# A minibinder against a Planctomycetota peptidase M41 domain

## The target and its site

The target was a peptidase M41 domain-containing protein from Planctomycetota, and the sequence used may be just one domain of it.

Target sequence: MTDPQSESSPINDGDPPSETEGTESIAHRNELISTAHHEAGHAVMAVSLGRTIHKVSIAPGKPQFGAARLGHCEIKKGGSKGSHDRLEDDVLILLAGMVAEAQLTGRYCQRGAARDLKDVANLLCTRAASPRQHETLQRRMLSKTEHILSDAAHVEAIKTIANELLTKTTISGRLVRHHFQQAQQRKR

Starting binder, 68 residues: MEEIKISKKEFEELRKLAKKAGFRIFENALGGISFNPETGILRFNPDNMDKESFEEMKKYVLEILKKK

This is the structural model for those sequences.
Amino acid sequence: MTDPQSESSPINDGDPPSETEGTESIAHRNELISTAHHEAGHAVMAVSLGRTIHKVSIAPGKPQFGAARLGHCEIKKGGSKGSHDRLEDDVLILLAGMVAEAQLTGRYCQRGAARDLKDVANLLCTRAASPRQHETLQRRMLSKTEHILSDAAHVEAIKTIANELLTKTTISGRLVRHHFQQAQQRKR
Amino acid sequence: MEEIKISKKEFEELRKLAKKAGFRIFENALGGISFNPETGILRFNPDNMDKESFEEMKKYVLEILKKK
Repeated sequence: MTDPQSESSPINDGDPPSETEGTESIAHRNELISTAHHEAGHAVMAVSLGRTIHKVSIAPGKPQFGAARLGHCEIKKGGSKGSHDRLEDDVLILLAGMVAEAQLTGRYCQRGAARDLKDVANLLCTRAASPRQHETLQRRMLSKTEHILSDAAHVEAIKTIANELLTKTTISGRLVRHHFQQAQQRKR
Repeated sequence: MEEIKISKKEFEELRKLAKKAGFRIFENALGGISFNPETGILRFNPDNMDKESFEEMKKYVLEILKKK
């Protein structure tokens, strides 16, 4: 008789699969955090531009976030001190998602922003006389979005709203406005 | 190396070079590599980032600053 301990003794299965699964869990969580920042970016830009947001969500599917649903969201007229350039504002809101995500990760994820970028290109196409001018407009709008979102109060609001989304999955536009207003007041 | 003090001029050049290399260094951002223009501090925060990507960006930034 041998030491036929070929029984299912814990030979080699215990470790490698666990580490692999742990790594995949971390990557999934980081993707969720990036998505929450993406959606928070849309929300903060929209509120800062005076838009009314019904809700923001990171639930699976397509959270056609407030930015993508601006056409159906009620926008208060009378908040008209600034520019009335609705197209520019829509572009800023659309770009804000990927900018907020990049503030977290350091890189733009074009795949995660593919729909937003397509909408931006379509909107800006109506104001460009050539492909070169179209590309220039896209770069200028991205730079403007980056500048607006570099304000410390905006960065704080994005973080707070992203954390709320990670906790609650879906939050109301009223909660978004509350956090934005609080960040503005704390910013001195 | 969690924080490094740099000048505004150094930051502007760093931002430009990073952009050409495919990543962004933002002002006041909470993650990644960010610059606080009021304090002059460049901060390295790996939280919520892919570790390999963060180390690649950090190495690139430090090499640029070292040559200057």

The site centred on a helix end at target A102 to T105 and the loop after it, G106 to Y108. Target N30, I33 and H37 flanked it, as did a mostly helical stretch from L142 to K159. The starting binder met this surface with a long central loop (F23 to G32), a second loop carrying N48 and M49, and its second helix.

All structures and binding outcomes here came from a prediction model, and none was measured in an assay. Each candidate carried two binder mutations and was compared with the working design, the best one up to that point.

## The central loop and target R107

The first candidate, R24M with N28M, was far less likely to bind, by the model. Binder R24 had formed a salt bridge with target E146, lain against Y108 and shared a backbone hydrogen bond with G106. Binder N28 had hydrogen-bonded to the backbone of target S150. Methionine offers neither the charge nor the amide, which may explain why the model could not place the candidate reliably.

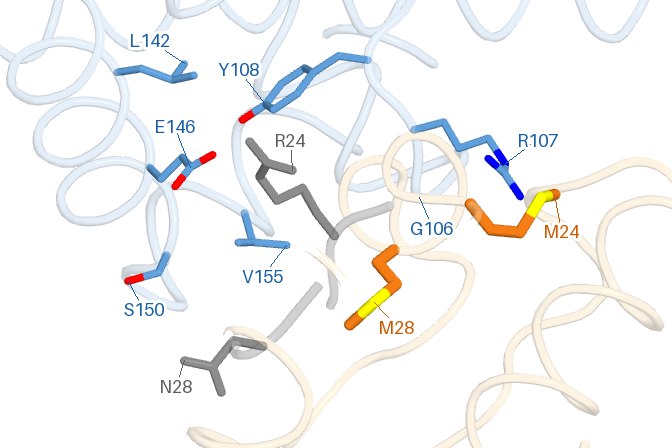
R24M and N28M laid onto the earlier design's pose near target Y108, E146 and S150, with old side chains gray, new ones orange and target residues blue. Only one of the repeated predictions is pictured each time, with dashes for its possible hydrogen bonds; the text follows the consensus of the predictions, so the two can differ.

E27P with S53D improved predicted binding. Binder E27 had only grazed target S150, whereas proline rested against it and may also have stiffened the loop. Binder S53 had no stable contact, but aspartate formed a salt bridge with target R107. Either gain could have outweighed the loss of a backbone hydrogen bond between binder G32 and target L104. This became the working design.

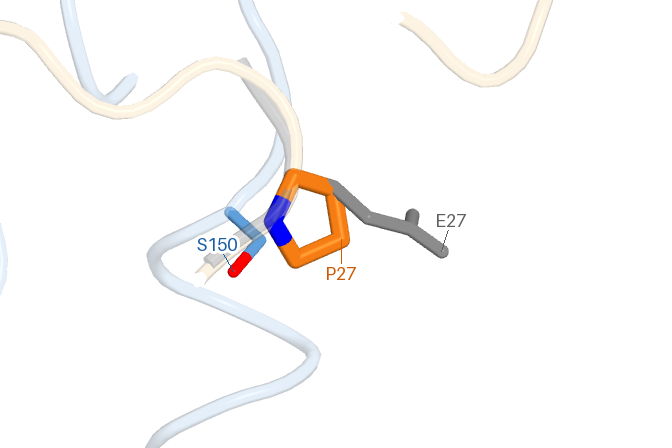
E27P beside target S150.

N28Q and G31I together were expected to hurt badly, and the complex became uncertain. Glutamine kept the amide of binder N28 but lengthened its reach, perhaps too much for the bond to the target S150 backbone. Binder G31 had bonded backbone to backbone with target Q103, a close approach that a branched isoleucine might obstruct.

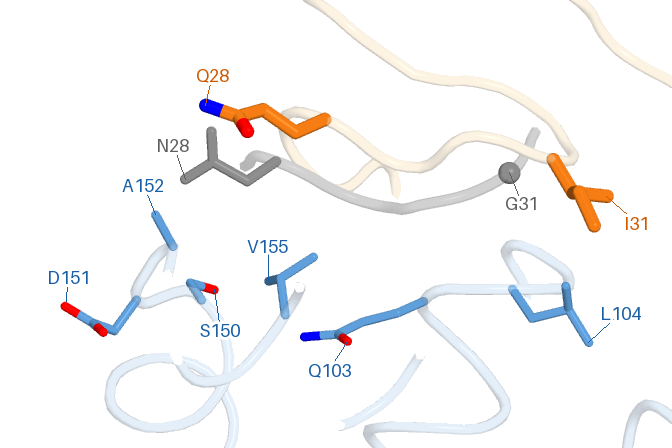
N28Q and G31I near target Q103, L104, S150 and A152.

Predicted binding was reduced by F26S with M49Q. The ring of binder F26 had covered target A102, Q103 and E146, while the small serine reached only Q103. Position 49 traded its contact with target T105 for a hydrogen bond to the L104 backbone, and binder N48 lost touch with L104. The new bond apparently did not repay the lost packing.

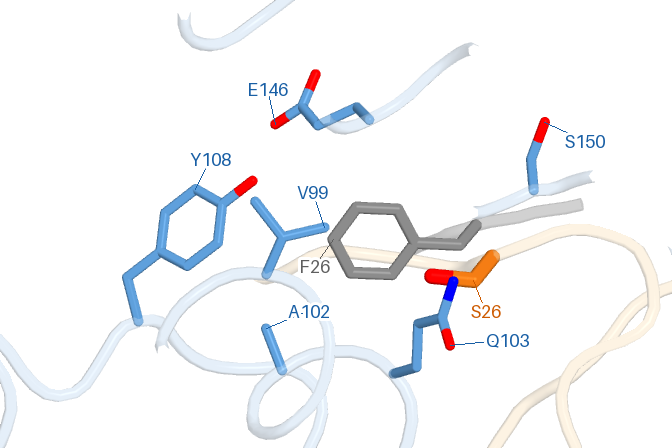
F26S among target A102, Q103 and E146.

The candidate with R24Y and P27E was much less likely to bind, by the model, which found no dependable placement for it. Tyrosine lacked the charge and flexibility of the arginine that had lain along target G106 and Y108, and the proline against target S150 was gone. Since the starting design had docked with E27, R24Y was the likelier cause.

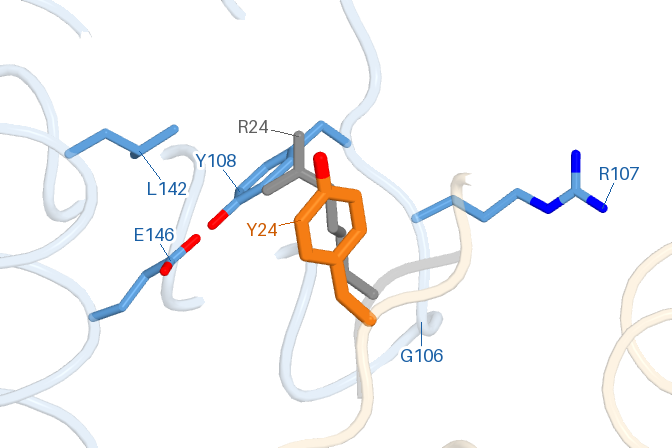
R24Y near target G106, Y108 and E146.

A29L with D53N sharply reduced predicted binding and left the docking unresolved. Binder A29 had sat against target Q103, possibly with no room for leucine. Asparagine kept the shape of binder D53 but not the charge needed for its salt bridge with target R107.

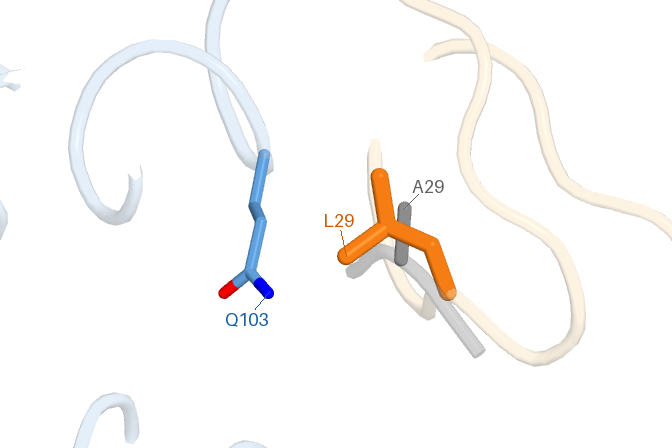
A29L next to target Q103.

## Around target L104 and the binder's periphery

A29D with D50R was expected to hurt. Aspartate lost the contact binder A29 had made with target Q103. Binder D50 had no lasting contact, but arginine touched target N30 and L104 and hydrogen-bonded with both and with target S34. The binder shifted, however: P27 left target S150, and N28 gave up A152 and the S150 backbone. Fresh contacts from binder N28 and L30 to S150, and from D53 to T105, did not seem to compensate.

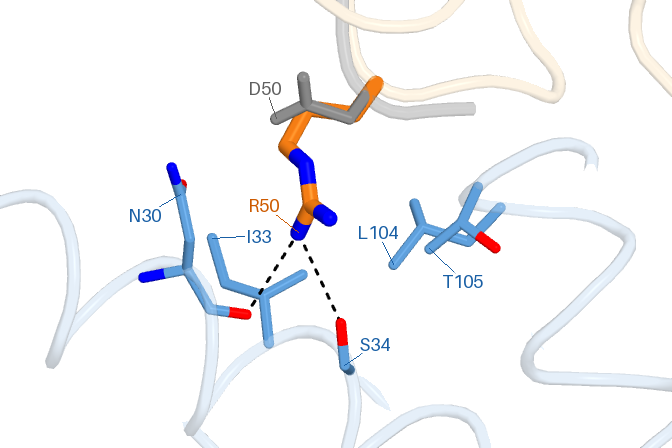
D50R near target N30, S34 and L104, with the old binder laid onto the new pose.

With R43T and E52K, the binder was more likely to bind, by the model. Position 43, on the third strand, and position 52, on the second helix, had no steady contact with the target before or after, so contacts did not explain the gain. Both mutations joined the working design.

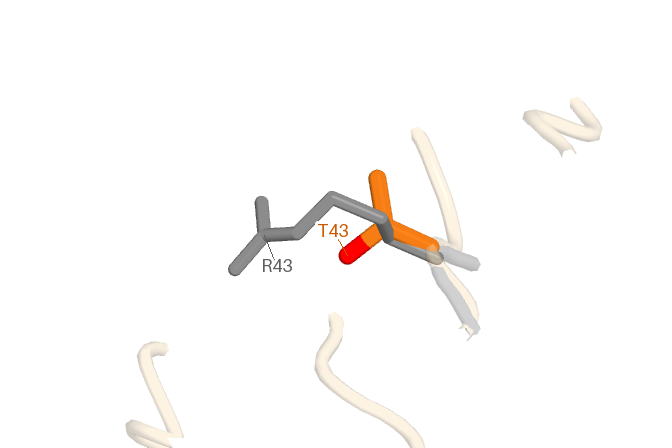
R43T, with no target residue close enough to be drawn.

D47E with N48Y left predicted binding about unchanged. Binder D47 had just brushed target L104, and glutamate made no regular contact. Tyrosine lay against target I33 and L104, as asparagine had. A ring suits such nonpolar partners, but this pair brought no net benefit and was not kept.

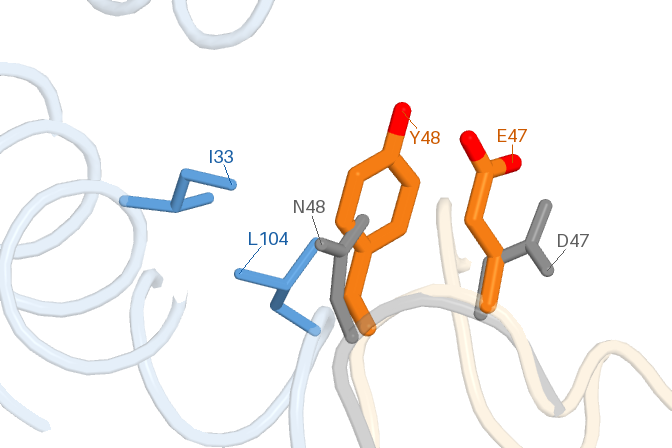
N48Y and D47E near target I33 and L104.

L30I and G31A were expected to hurt severely, and no trustworthy complex emerged. In the working design, binder L30 and G31 both made backbone hydrogen bonds with target Q103, and the leucine also touched V155 and K159. Branching closer to the backbone at 30, or adding even a methyl group at 31, may have disturbed this turn.

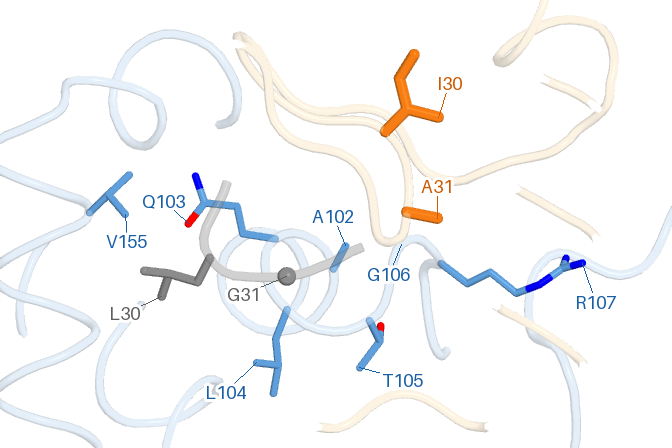
L30I and G31A laid onto the earlier design's pose near target Q103, L104 and V155.

Pairing F23L with N48Y greatly reduced predicted binding, again without a reliable placement. Binder F23 had rested against target R107, and an aromatic face suits arginine in a way leucine cannot match. N48Y had been tolerated beside target I33 and L104 earlier, so suspicion fell on F23L.

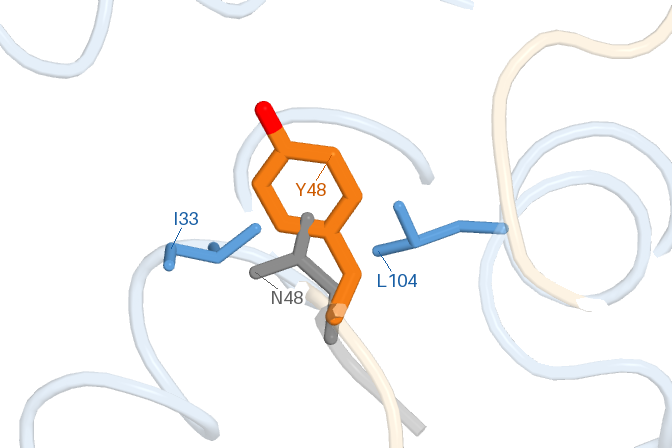
N48Y beside target I33 and L104.

F23L with S34G also made the binder far less likely to bind, by the model. Leucine touched target G106 instead of R107. Binder F26 gained a contact with target V99, but L30 and G31 lost their backbone bonds to Q103. Binder position 34, on the second strand, had no steady target contact in either form, though glycine could have loosened the strand. The result strengthened the case against F23L without isolating it.

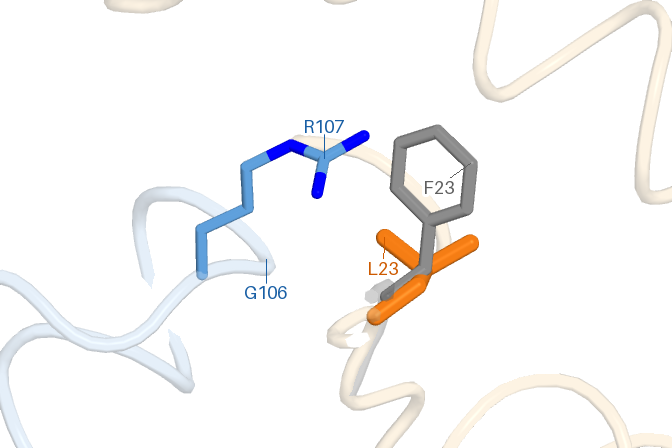
F23L near target G106 and R107.

F11Y with N48Y improved predicted binding by a large margin. Position 11, on the first helix, stayed out of the interface, and Y48 covered the same target I33 and L104 as asparagine. Elsewhere, binder G32 regained its backbone bond with target L104, and M57 settled against R107. Because N48Y had brought no gain alongside D47E, F11Y may have helped indirectly, or D47E may have masked a benefit. The pair was carried into the working design.

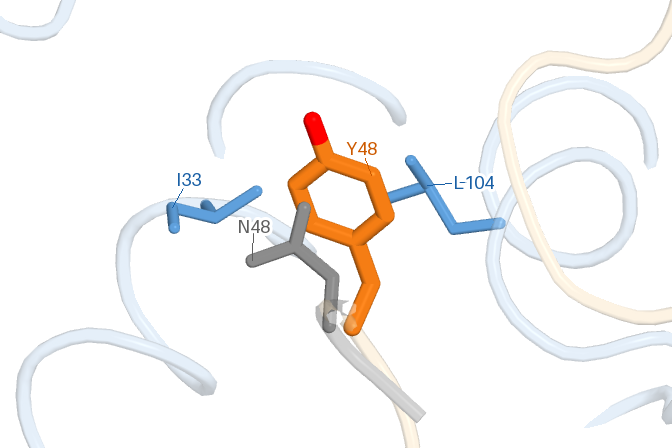
N48Y against target I33 and L104.

## The target's S150, Q103 and R107 contacts

Predicted binding was heavily reduced by N28S with G31S, and the binder's position became unclear. Serine may have been too short to reproduce the contacts of binder N28 with the target S150 backbone and A152. At position 31 it put a side chain where glycine had bonded closely to target Q103. These two positions had now fared poorly with every replacement tried, although none was tested alone.

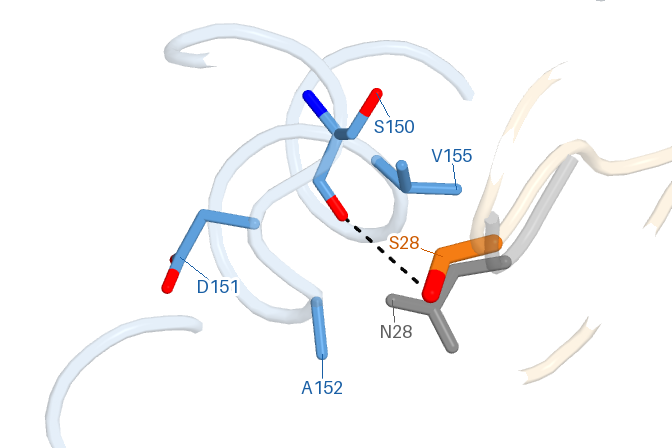
N28S near target S150, D151 and A152.

P27T with M57T was expected to hurt a great deal, and the model could not settle on a complex. The binder gave up both the rigid proline against target S150 and the long methionine across G106 and R107. Threonine is short and branched, so it probably could not span that distance from the second helix, where it is also a weaker helix former.

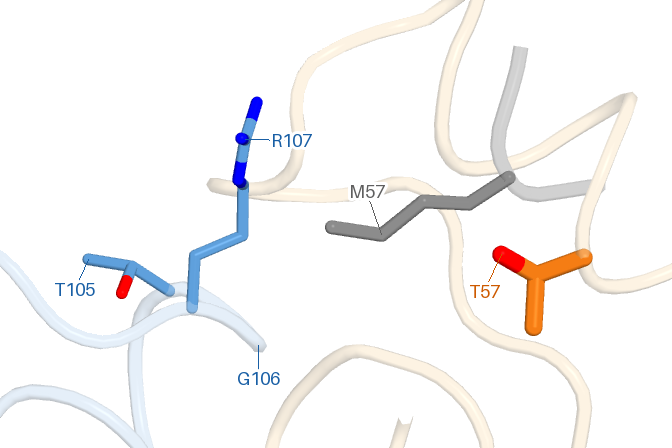
M57T near target T105, G106 and R107.

A binder carrying F26Y and L30D was far less likely to bind, by the model, and had no convincing placement. Tyrosine added a hydroxyl to the ring nestled among target A102, Q103 and E146. Binder L30 had by then lain against target L104 and K159. Aspartate might in principle have paired with the lysine, but it removed the nonpolar surface that both contacts probably relied on.

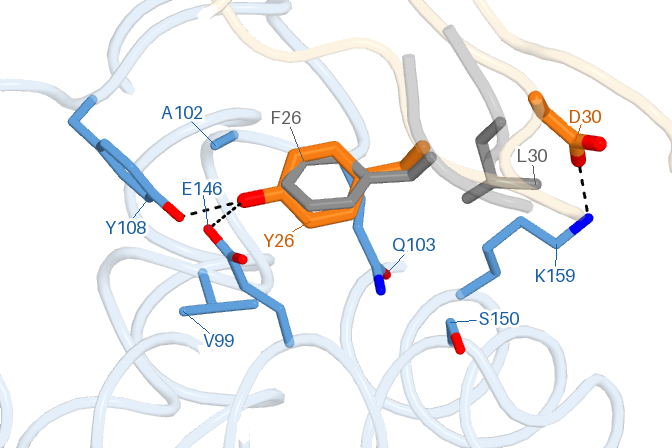
F26Y and L30D near target A102, Q103, E146 and K159.

K19I with F23W strongly reduced predicted binding. Isoleucine dropped the faint contact of binder K19 with target S143. Tryptophan kept target R107 and added G106, yet binder G22 lost its backbone hydrogen bond to R107, D53 no longer lay against that arginine, and G31 lost its bond to Q103. The larger ring may have crowded its neighbours out of position.

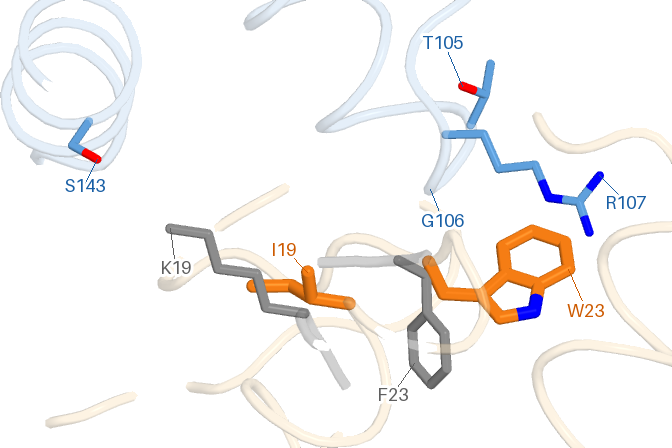
F23W and K19I near target G106, R107 and S143.

## The resulting design

The best design overall carried F11Y, E27P, R43T, N48Y, E52K and S53D. Its predicted binding was greatly improved over the start, and its interface was modelled with confidence.

Final sequence: MEEIKISKKEYEELRKLAKKAGFRIFPNALGGISFNPETGILTFNPDYMDKKDFEEMKKYVLEILKKK

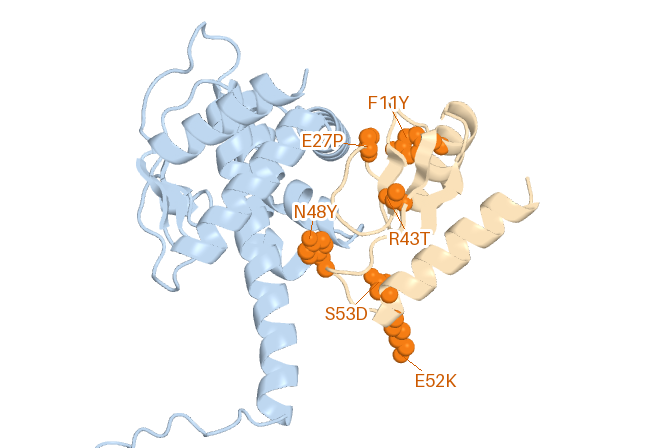
The whole final complex, with the target pale blue, the binder pale orange and side chains that differ from the start as orange spheres.

## What this target wants from a binder

The predictions favored a central loop fitted closely to the target's backbone, with binder R24 bonded to G106, G31 to Q103 and G32 to L104. Its preferred side chains were arginine at 24 for target E146 and Y108, phenylalanine at 26 over A102 and Q103, proline at 27 against S150, and asparagine at 28 for the S150 backbone. A small alanine at 29, a nonpolar leucine at 30 and glycine at 31 completed the turn.

Around target R107, the model favored the ring of binder F23, the negative charge of D53 and the long side chain of M57. Binder Y48 and M49 covered target I33, L104 and T105. Since mutations came in pairs, each single preference remained an inference.

The predictions argued against adding bulk at 29 or 31, resizing 23, 26 or 28, removing the charge at 24 or 53, and adding an acid at 29 or 30. Extra contacts did not pay when the central loop lost its own, whereas positions outside the interface featured in some of the predicted gains.